Scientist: The target is a transcriptional regulatory protein from a Bacteroidota two-component system, possibly just one domain of it, and the binder is a nanobody.

Target: MQRKATDTVADSKQFEFKIGRFDLNSKLRFLKLDGGEPSKLSPKENELLRLLALHENDLMPRELALTKIWRDDNYFTSRSMDVYIAKLRKYLKPDPNVEILNIHGEGFRLVINNK

Starting nanobody: DVQLVESGGGSVQAGGSLRLSCAASGRPLSRLMMAWFRQAPGKEREFVVAIDGSDGTASYADSVKGRFTISVDNAKDTVYLQMNSLKPEDTAVYYCAAQIPDDDDGPTEYYWGLGTQVTVSS

Predicted starting complex, target first:
Amino acid sequence: MQRKATDTVADSKQFEFKIGRFDLNSKLRFLKLDGGEPSKLSPKENELLRLLALHENDLMPRELALTKIWRDDNYFTSRSMDVYIAKLRKYLKPDPNVEILNIHGEGFRLVINNK
Amino acid sequence: DVQLVESGGGSVQAGGSLRLSCAASGRPLSRLMMAWFRQAPGKEREFVVAIDGSDGTASYADSVKGRFTISVDNAKDTVYLQMNSLKPEDTAVYYCAAQIPDDDDGPTEYYWGLGTQVTVSS
Repeated sequence: MQRKATDTVADSKQFEFKIGRFDLNSKLRFLKLDGGEPSKLSPKENELLRLLALHENDLMPRELALTKIWRDDNYFTSRSMDVYIAKLRKYLKPDPNVEILNIHGEGFRLVINNK
Repeated sequence: DVQLVESGGGSVQAGGSLRLSCAASGRPLSRLMMAWFRQAPGKEREFVVAIDGSDGTASYADSVKGRFTISVDNAKDTVYLQMNSLKPEDTAVYYCAAQIPDDDDGPTEYYWGLGTQVTVSS
């Protein structure tokens, strides 16, 4: 008997998220800081941030992201995802309480320190 | 639908430098995720670096961090790989590769160049 699948979170119908000082509208691909002017995310940036937010403070498995977003889990797609993680880190940098952690060999975790 | 042509390979002594170029056609570089891979004799192809052509965000393999620098020239649709402090272990055929980062047509498609030889002598 295997452990429960984690992809039930990925089937969520939640599309709006509060990420520290940011608001994500993943239907419109808008990311706002402090209610300000929205920045438009690319499709993969948007889907990746949404998936991280759905797993807030928990592991987002690398395999899940590659399968759901890239629709292919291979060497090149895995490295392409690393570029997108770097882009998201840049976008979220204005709020030091928001951090994307690399969980070595397993995936990433979006951490929001609310204290 | 995307064609890639590498150039700039050659022979150099350890500690030397080379600059590789990859010219892309068929689609603007700003709409491609670009990468360099390399393959040494008798080894599997390994990742070197990837870069988003639109904004220059890059991710490097640990083995080349601090020695290799990737850059883009959108006016020429060309990606450059500046390779410094070269070691004999960097000897390989270097391949330019591309993908369309927001393609919804199923699994991600890859485009590959024919490769350029880099030889680093001790």

Where is the site?

Colleague: Mostly on helices, around target residues Pro43 to Glu45 and Tyr75 to Tyr91. Numbering runs sequentially along each chain, not by an antibody scheme. Structures and outcomes here are computed predictions, not measurements.

Scientist: The starting nanobody is the current lead. After mutating its Asp52 to Asn, Ser59 to Lys and Ala97 to Ser, how does it compare?

Colleague: It is predicted to bind worse. In the lead, Asp52 forms a salt bridge with target Lys87, Ser59 rests against target Asp82 and Val83, and Ala97 against target Phe76. The mutant has no reliable pose, so the lost negative charge is only one suspect.

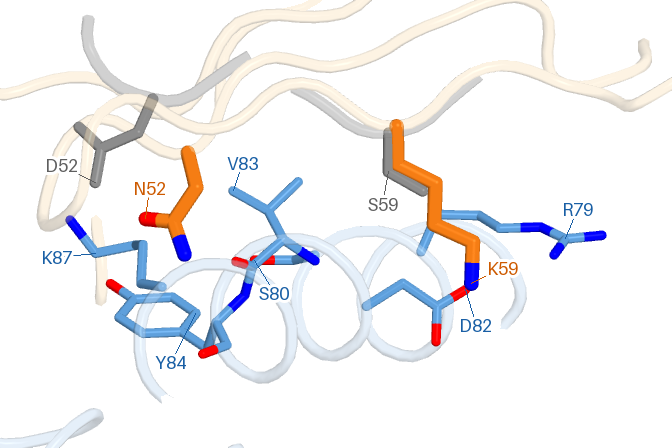
Ser59 to Lys and Asp52 to Asn on the earlier pose near target Asp82, Val83 and Lys87, with old side chains gray, new ones orange and target residues blue. Throughout, dashed lines are the polar contacts of just the one model drawn; some don't hold up in repeat predictions, and the text doesn't count them.

Scientist: Do Ala35 to Lys and Ser54 to His enhance affinity?

Colleague: No, predicted affinity drops, and the pose is uncertain. Ala35 in CDR1 lies against target Phe76, while Ser54 only grazes target Lys87. A long, charged lysine may not fit where a methyl group meets the ring.

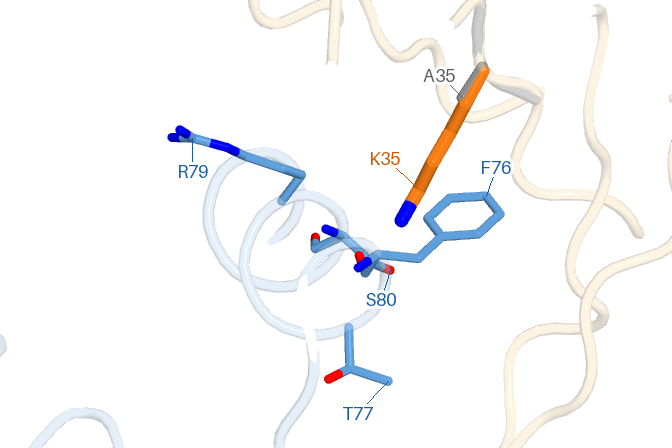
Ala35 to Lys on the earlier pose, near target Phe76 and Arg79.

Scientist: Quick check on Ala50 to Arg with Ala98 to Glu: gain, loss or wash?

Colleague: A predicted loss. These alanines just brush target Val83 and Phe76, respectively. No dependable pose emerges, but charges beside such nonpolar groups could be costly to bury.

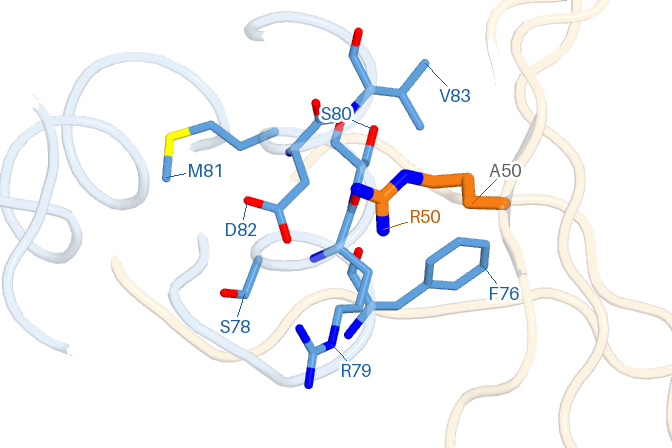
Ala50 to Arg on the earlier pose, near target Phe76, Arg79 and Val83.

Scientist: What do Ala50 to Phe, Gly106 to Tyr and Tyr110 to His do to affinity?

Colleague: They leave predicted affinity about the same, so the lead stays. Phe50 reaches target Phe76, Ser80 and Val83, suggesting room for nonpolar bulk. His110 keeps the contact with target Phe76, and Tyr106 finds no lasting partner.

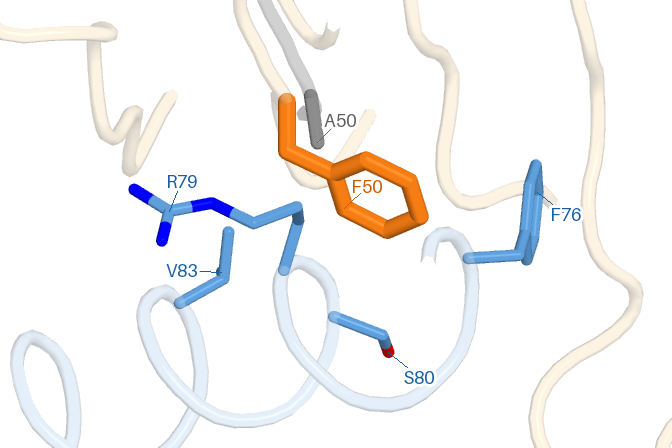
Ala50 to Phe, with target Phe76, Ser80 and Val83.

Scientist: How does a mutant with Ser59 to Asp, Gly106 to Ile and Thr108 to Tyr compare?

Colleague: Worse, by prediction, with no trustworthy pose. In the lead, Thr108 hydrogen-bonds to the backbone of target Trp70, and Gly106 skims that residue. Tyrosine may lose that bond, and Asp59 would put a negative charge beside target Asp82.

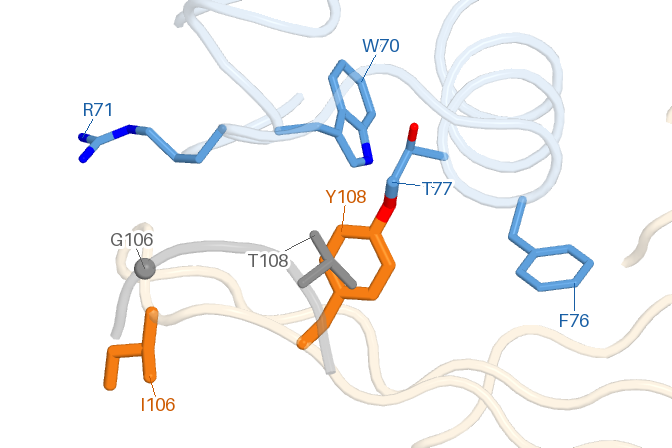
Thr108 to Tyr and Gly106 to Ile, near target Trp70 and Arg71.

Scientist: Is affinity enhanced by Thr57 to Val with Gly106 to Tyr?

Colleague: No, it is predicted to weaken. Thr57 in CDR2 lies against target Val83, Ala86 and Lys87 and hydrogen-bonds to target Lys90. Valine is similar in shape but lacks the hydroxyl. With no settled pose, the cause is unclear.

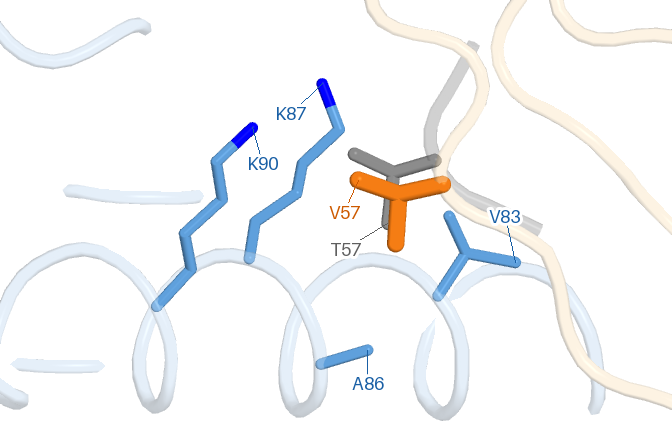
Thr57 to Val, with target Val83, Ala86, Lys87 and Lys90.

Scientist: Asp52 to Tyr, Ser59 to Val and Asp104 to Pro: gain, loss or wash?

Colleague: A computed loss, again without a reliable pose. Tyrosine cannot replace the salt bridge to target Lys87, and branched valine may crowd target Asp82 and Val83. Asp104 hardly reaches target Arg71, though proline could constrain CDR3.

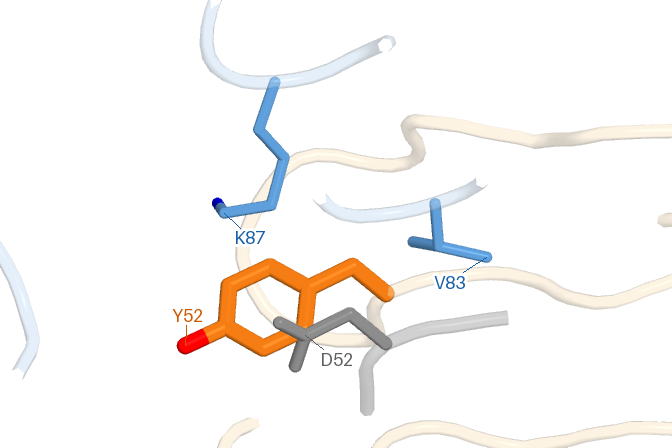
Asp52 to Tyr, with target Val83 and Lys87.

Scientist: What happens to affinity with Thr57 to Ile, Pro101 to Asn and Asp104 to Gly?

Colleague: Predicted affinity rises, and this becomes the current lead. Ile57 rests on target Ala86 and Lys87 without the bond to target Lys90, so that bond seems dispensable. Asn101 hydrogen-bonds to target Tyr84, which proline only grazed, and Gly104 has no steady partner. Binder Asp55 now sits near the like-charged target Glu45. The new hydrogen bond may help, but no mutation is isolated.

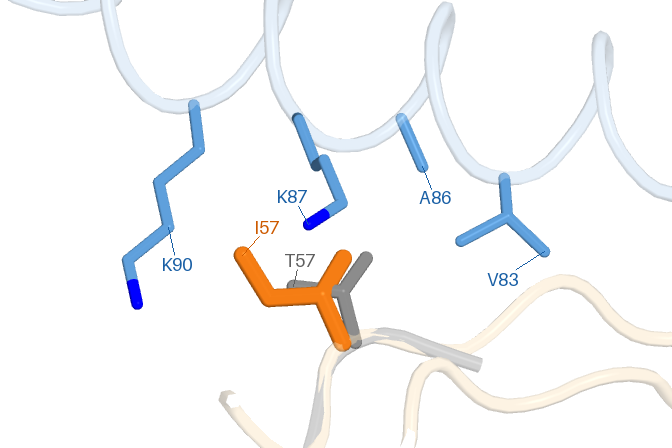
Thr57 to Ile, with target Val83, Ala86, Lys87 and Lys90.

Scientist: With Ala50 to Pro, Ile57 to Tyr and Ser59 to Arg, how does the binder compare?

Colleague: It is predicted to bind far worse, and its pose is unresolved. Two large side chains replace smaller ones lying along the target helix from Asp82 to Lys87, which may crowd it. Proline could also distort the binder's strand at position 50.

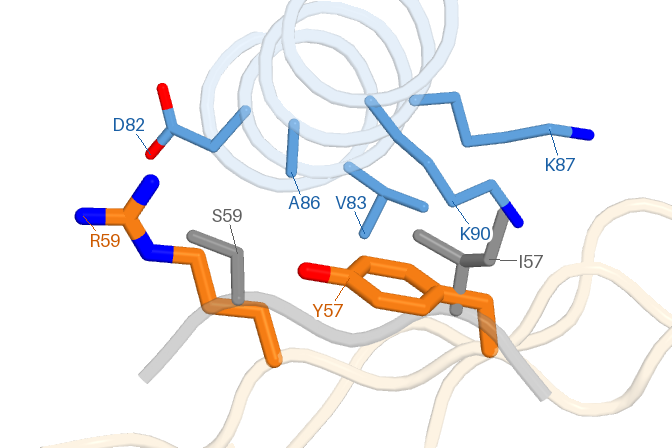
Ile57 to Tyr and Ser59 to Arg, near target Asp82, Val83, Ala86 and Lys87.

Scientist: Do Arg31 to Ser, Gly53 to Ala and Tyr110 to Ile enhance affinity?

Colleague: Yes, greatly in the prediction, making this the current lead. In the previous lead, Tyr110 hydrogen-bonds to target Asp72 and Asn74 and touches target Phe76 and Thr77. Ile110 keeps only the Phe76 contact, and binder Met33 now reaches that ring too. Nonpolar packing there may matter more than those bonds. Positions 31 and 53 make no steady contact but could contribute through loop shape.

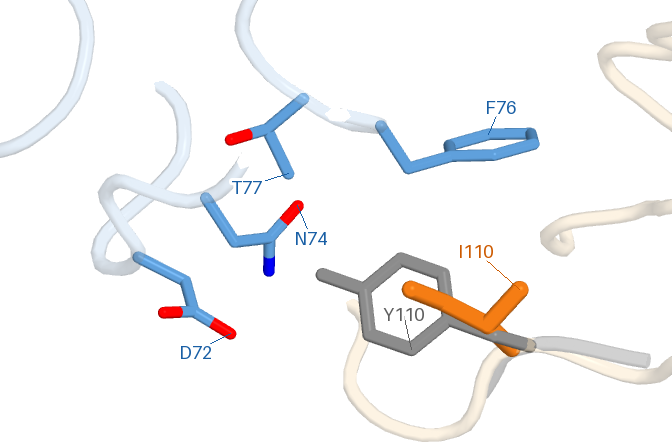
Tyr110 to Ile, with target Asp72, Asn74, Phe76 and Thr77.

Scientist: Gain, loss or wash for Ala98 to Val, Gln99 to Thr and Asn101 to Val?

Colleague: A predicted loss. Val98 still only skims target Phe76 and Thr99 still packs against it, but Val101 cannot hydrogen-bond to target Tyr84. That may contribute, as might three beta-branched residues reshaping CDR3.

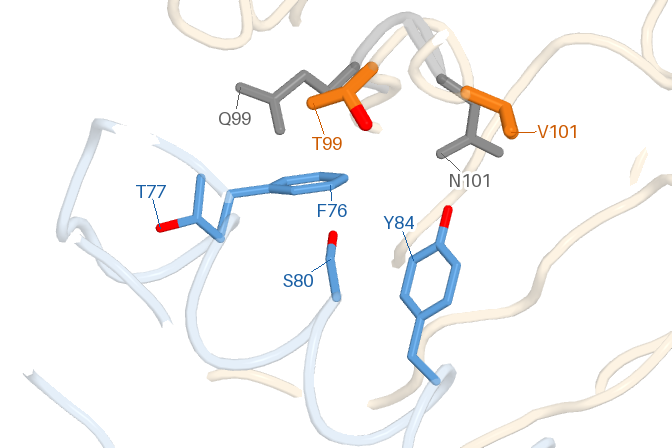
Gln99 to Thr and Asn101 to Val, with target Phe76 and Tyr84.

Scientist: How do Gln99 to Val, Gly106 to Arg and Pro107 to Val affect affinity?

Colleague: They reduce it in the model. Val99 stays on target Phe76, but Arg106 presses against target Arg71, probably a repulsive pairing. Val107 loses proline's faint touch on target Trp70, and binder Asp103 leaves target Pro43.

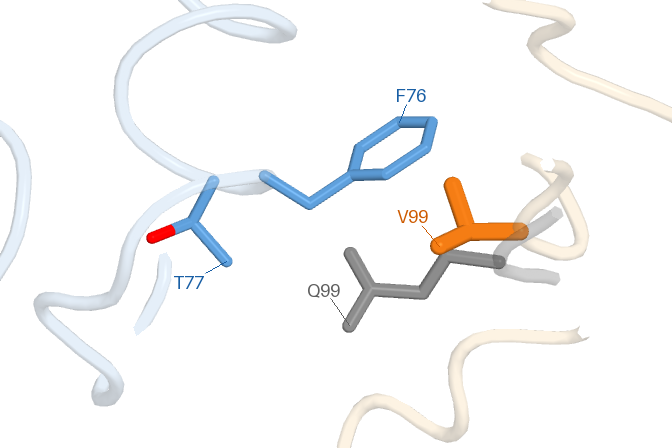
Gln99 to Val, with target Phe76 and Thr77.

Scientist: How does Met33 to His, with Asp102 to Glu and Gly104 to Ala, compare with the lead?

Colleague: Predicted binding is much worse. Met33 spreads across target Phe76, Ser80, Val83 and Tyr84. Histidine hydrogen-bonds to Ser80 and keeps Tyr84, but loses the other two, suggesting that flexible, nonpolar methionine fits better. Glu102 loses a backbone hydrogen bond to target Lys44 and, like Ala104, merely brushes it.

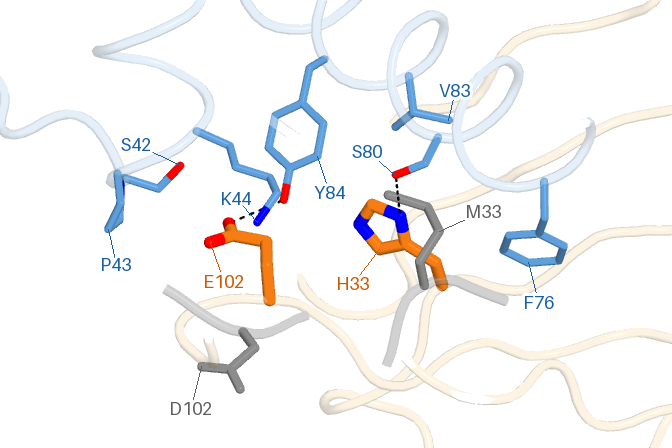
Met33 to His and Asp102 to Glu, with target Lys44, Phe76, Ser80, Val83 and Tyr84.

Scientist: Do Met34 to Ile and Ile100 to Leu improve affinity?

Colleague: Yes, predicted affinity improves, and this becomes the current lead. Neither position contacts the target steadily, so the effect is presumably indirect. Binder Asp102 gains a hydrogen bond to target Ser42 and packs against Ser42 and Pro43. Meanwhile, its own backbone's bond to target Lys44 goes, as do the Asn101 bond to target Tyr84 and the Asp103 contact with target Pro43.

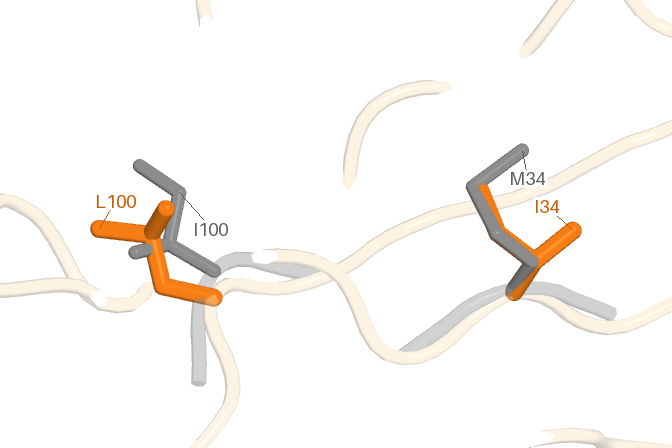
Met34 to Ile and Ile100 to Leu, with no target residue close enough to draw.

Scientist: Asp52 to Gln, with Ile110 to Tyr: gain, loss or wash?

Colleague: A large predicted loss. Gln52 still touches target Lys87, but without a salt bridge. Tyr110 keeps target Phe76, hydrogen-bonds to target Asn74 and touches target Thr77, while binder Met33 leaves Phe76 and binder Asp102 loses its bond to target Ser42. Either mutation could be responsible, and both echo earlier results.

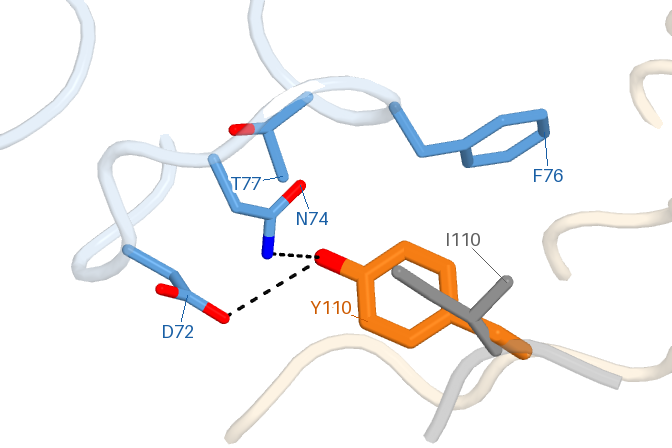
Ile110 to Tyr, with target Asp72, Asn74, Phe76 and Thr77.

Scientist: What do Ala35 to Arg, Asp55 to Glu and Ser59 to Tyr do to affinity?

Colleague: They cut predicted affinity sharply, leaving no credible pose. Glutamate retains the charge Asp55 uses to pair with target Lys87. I suspect the other two more, since they add bulk at small residues facing target Phe76 and Val83.

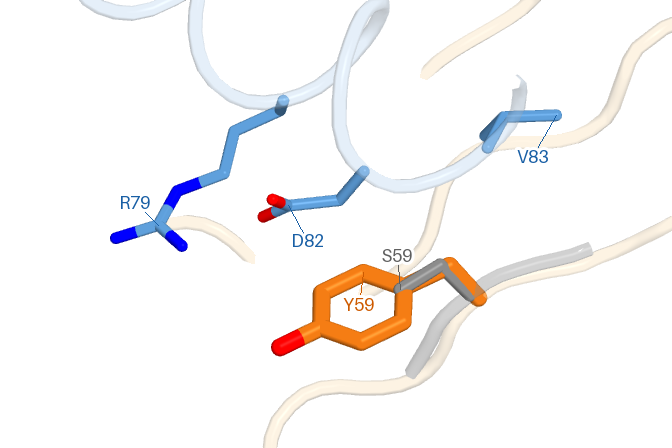
Ser59 to Tyr on the earlier pose, near target Arg79, Asp82 and Val83.

Scientist: After Ile51 to Leu, Ala58 to Lys and Asp102 to Tyr, how does the binder compare?

Colleague: It is expected to bind far worse. Positions 51 and 58 still only graze the target. In the lead, Asp102 nestles among target Ser42, Pro43, Lys44 and Tyr84, hydrogen-bonding to Ser42 and the Lys44 backbone and forming a salt bridge with Lys44. Tyr102 manages just a backbone hydrogen bond to Lys44, so losing that network is the likeliest cause.

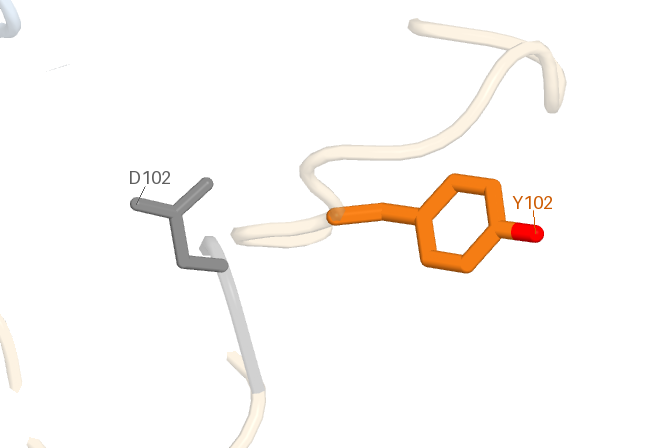
Asp102 to Tyr, with the old binder laid onto the new pose and no target residue near enough to draw.

Scientist: Is affinity enhanced by Gln99 to Phe, Asn101 to Thr and Asp102 to Thr?

Colleague: No, the prediction is greatly diminished. Thr102 holds no steady contact, and Thr101, like asparagine, only skims target Tyr84. Phe99 touches target Phe76, but binder Met33, Ala35 and Ala97 all lose that ring. Although Trp112 gains it, the central packing seems disrupted.

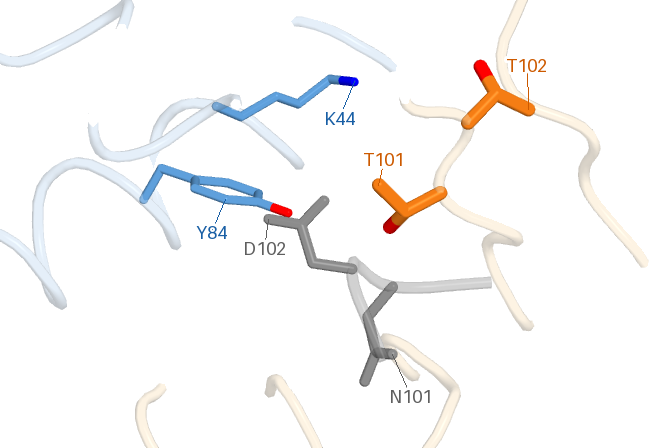
Asp102 to Thr and Asn101 to Thr, with the old binder laid onto the new pose near target Lys44 and Tyr84.

Scientist: Which design is best overall?

Colleague: The current lead, predicted to bind far better than the start, with a confidently modelled interface. It carries Arg31 to Ser, Met34 to Ile, Gly53 to Ala, Thr57 to Ile, Ile100 to Leu, Pro101 to Asn, Asp104 to Gly and Tyr110 to Ile.

Final nanobody: DVQLVESGGGSVQAGGSLRLSCAASGRPLSSLMIAWFRQAPGKEREFVVAIDASDGIASYADSVKGRFTISVDNAKDTVYLQMNSLKPEDTAVYYCAAQLNDDGDGPTEIYWGLGTQVTVSS

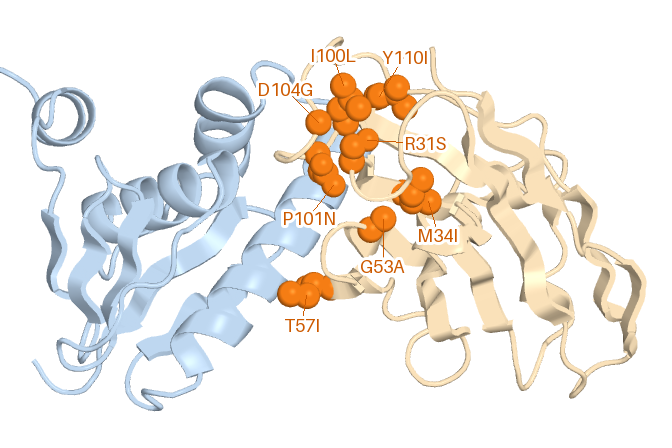
The final complex, target pale blue and binder pale orange, with side chains that differ from the start as orange spheres.

Scientist: So what does this target want from a binder?

Colleague: The predictions favor a close, mostly nonpolar fit around target Phe76, from binder Met33, Ala35, Phe37, Ala97, Gln99 and Ile110. Framework residues extend it, with Phe37, Arg45 and Trp112 at target Tyr75, and Phe47 at target Arg79. Along the target helix from Asp82 to Lys87, they favor a small Ser59 and a nonpolar Ile57. Aspartates anchor the edges: binder Asp52 and Asp55 at target Lys87, and Asp102 at target Ser42 and Lys44.

Because the mutations come in groups, individual preferences remain inferences. Still, the predictions argue against replacing Asp52 or Asp102, enlarging Ser59, placing long, positively charged side chains at binder positions 35 or 50, or setting arginine against target Arg71.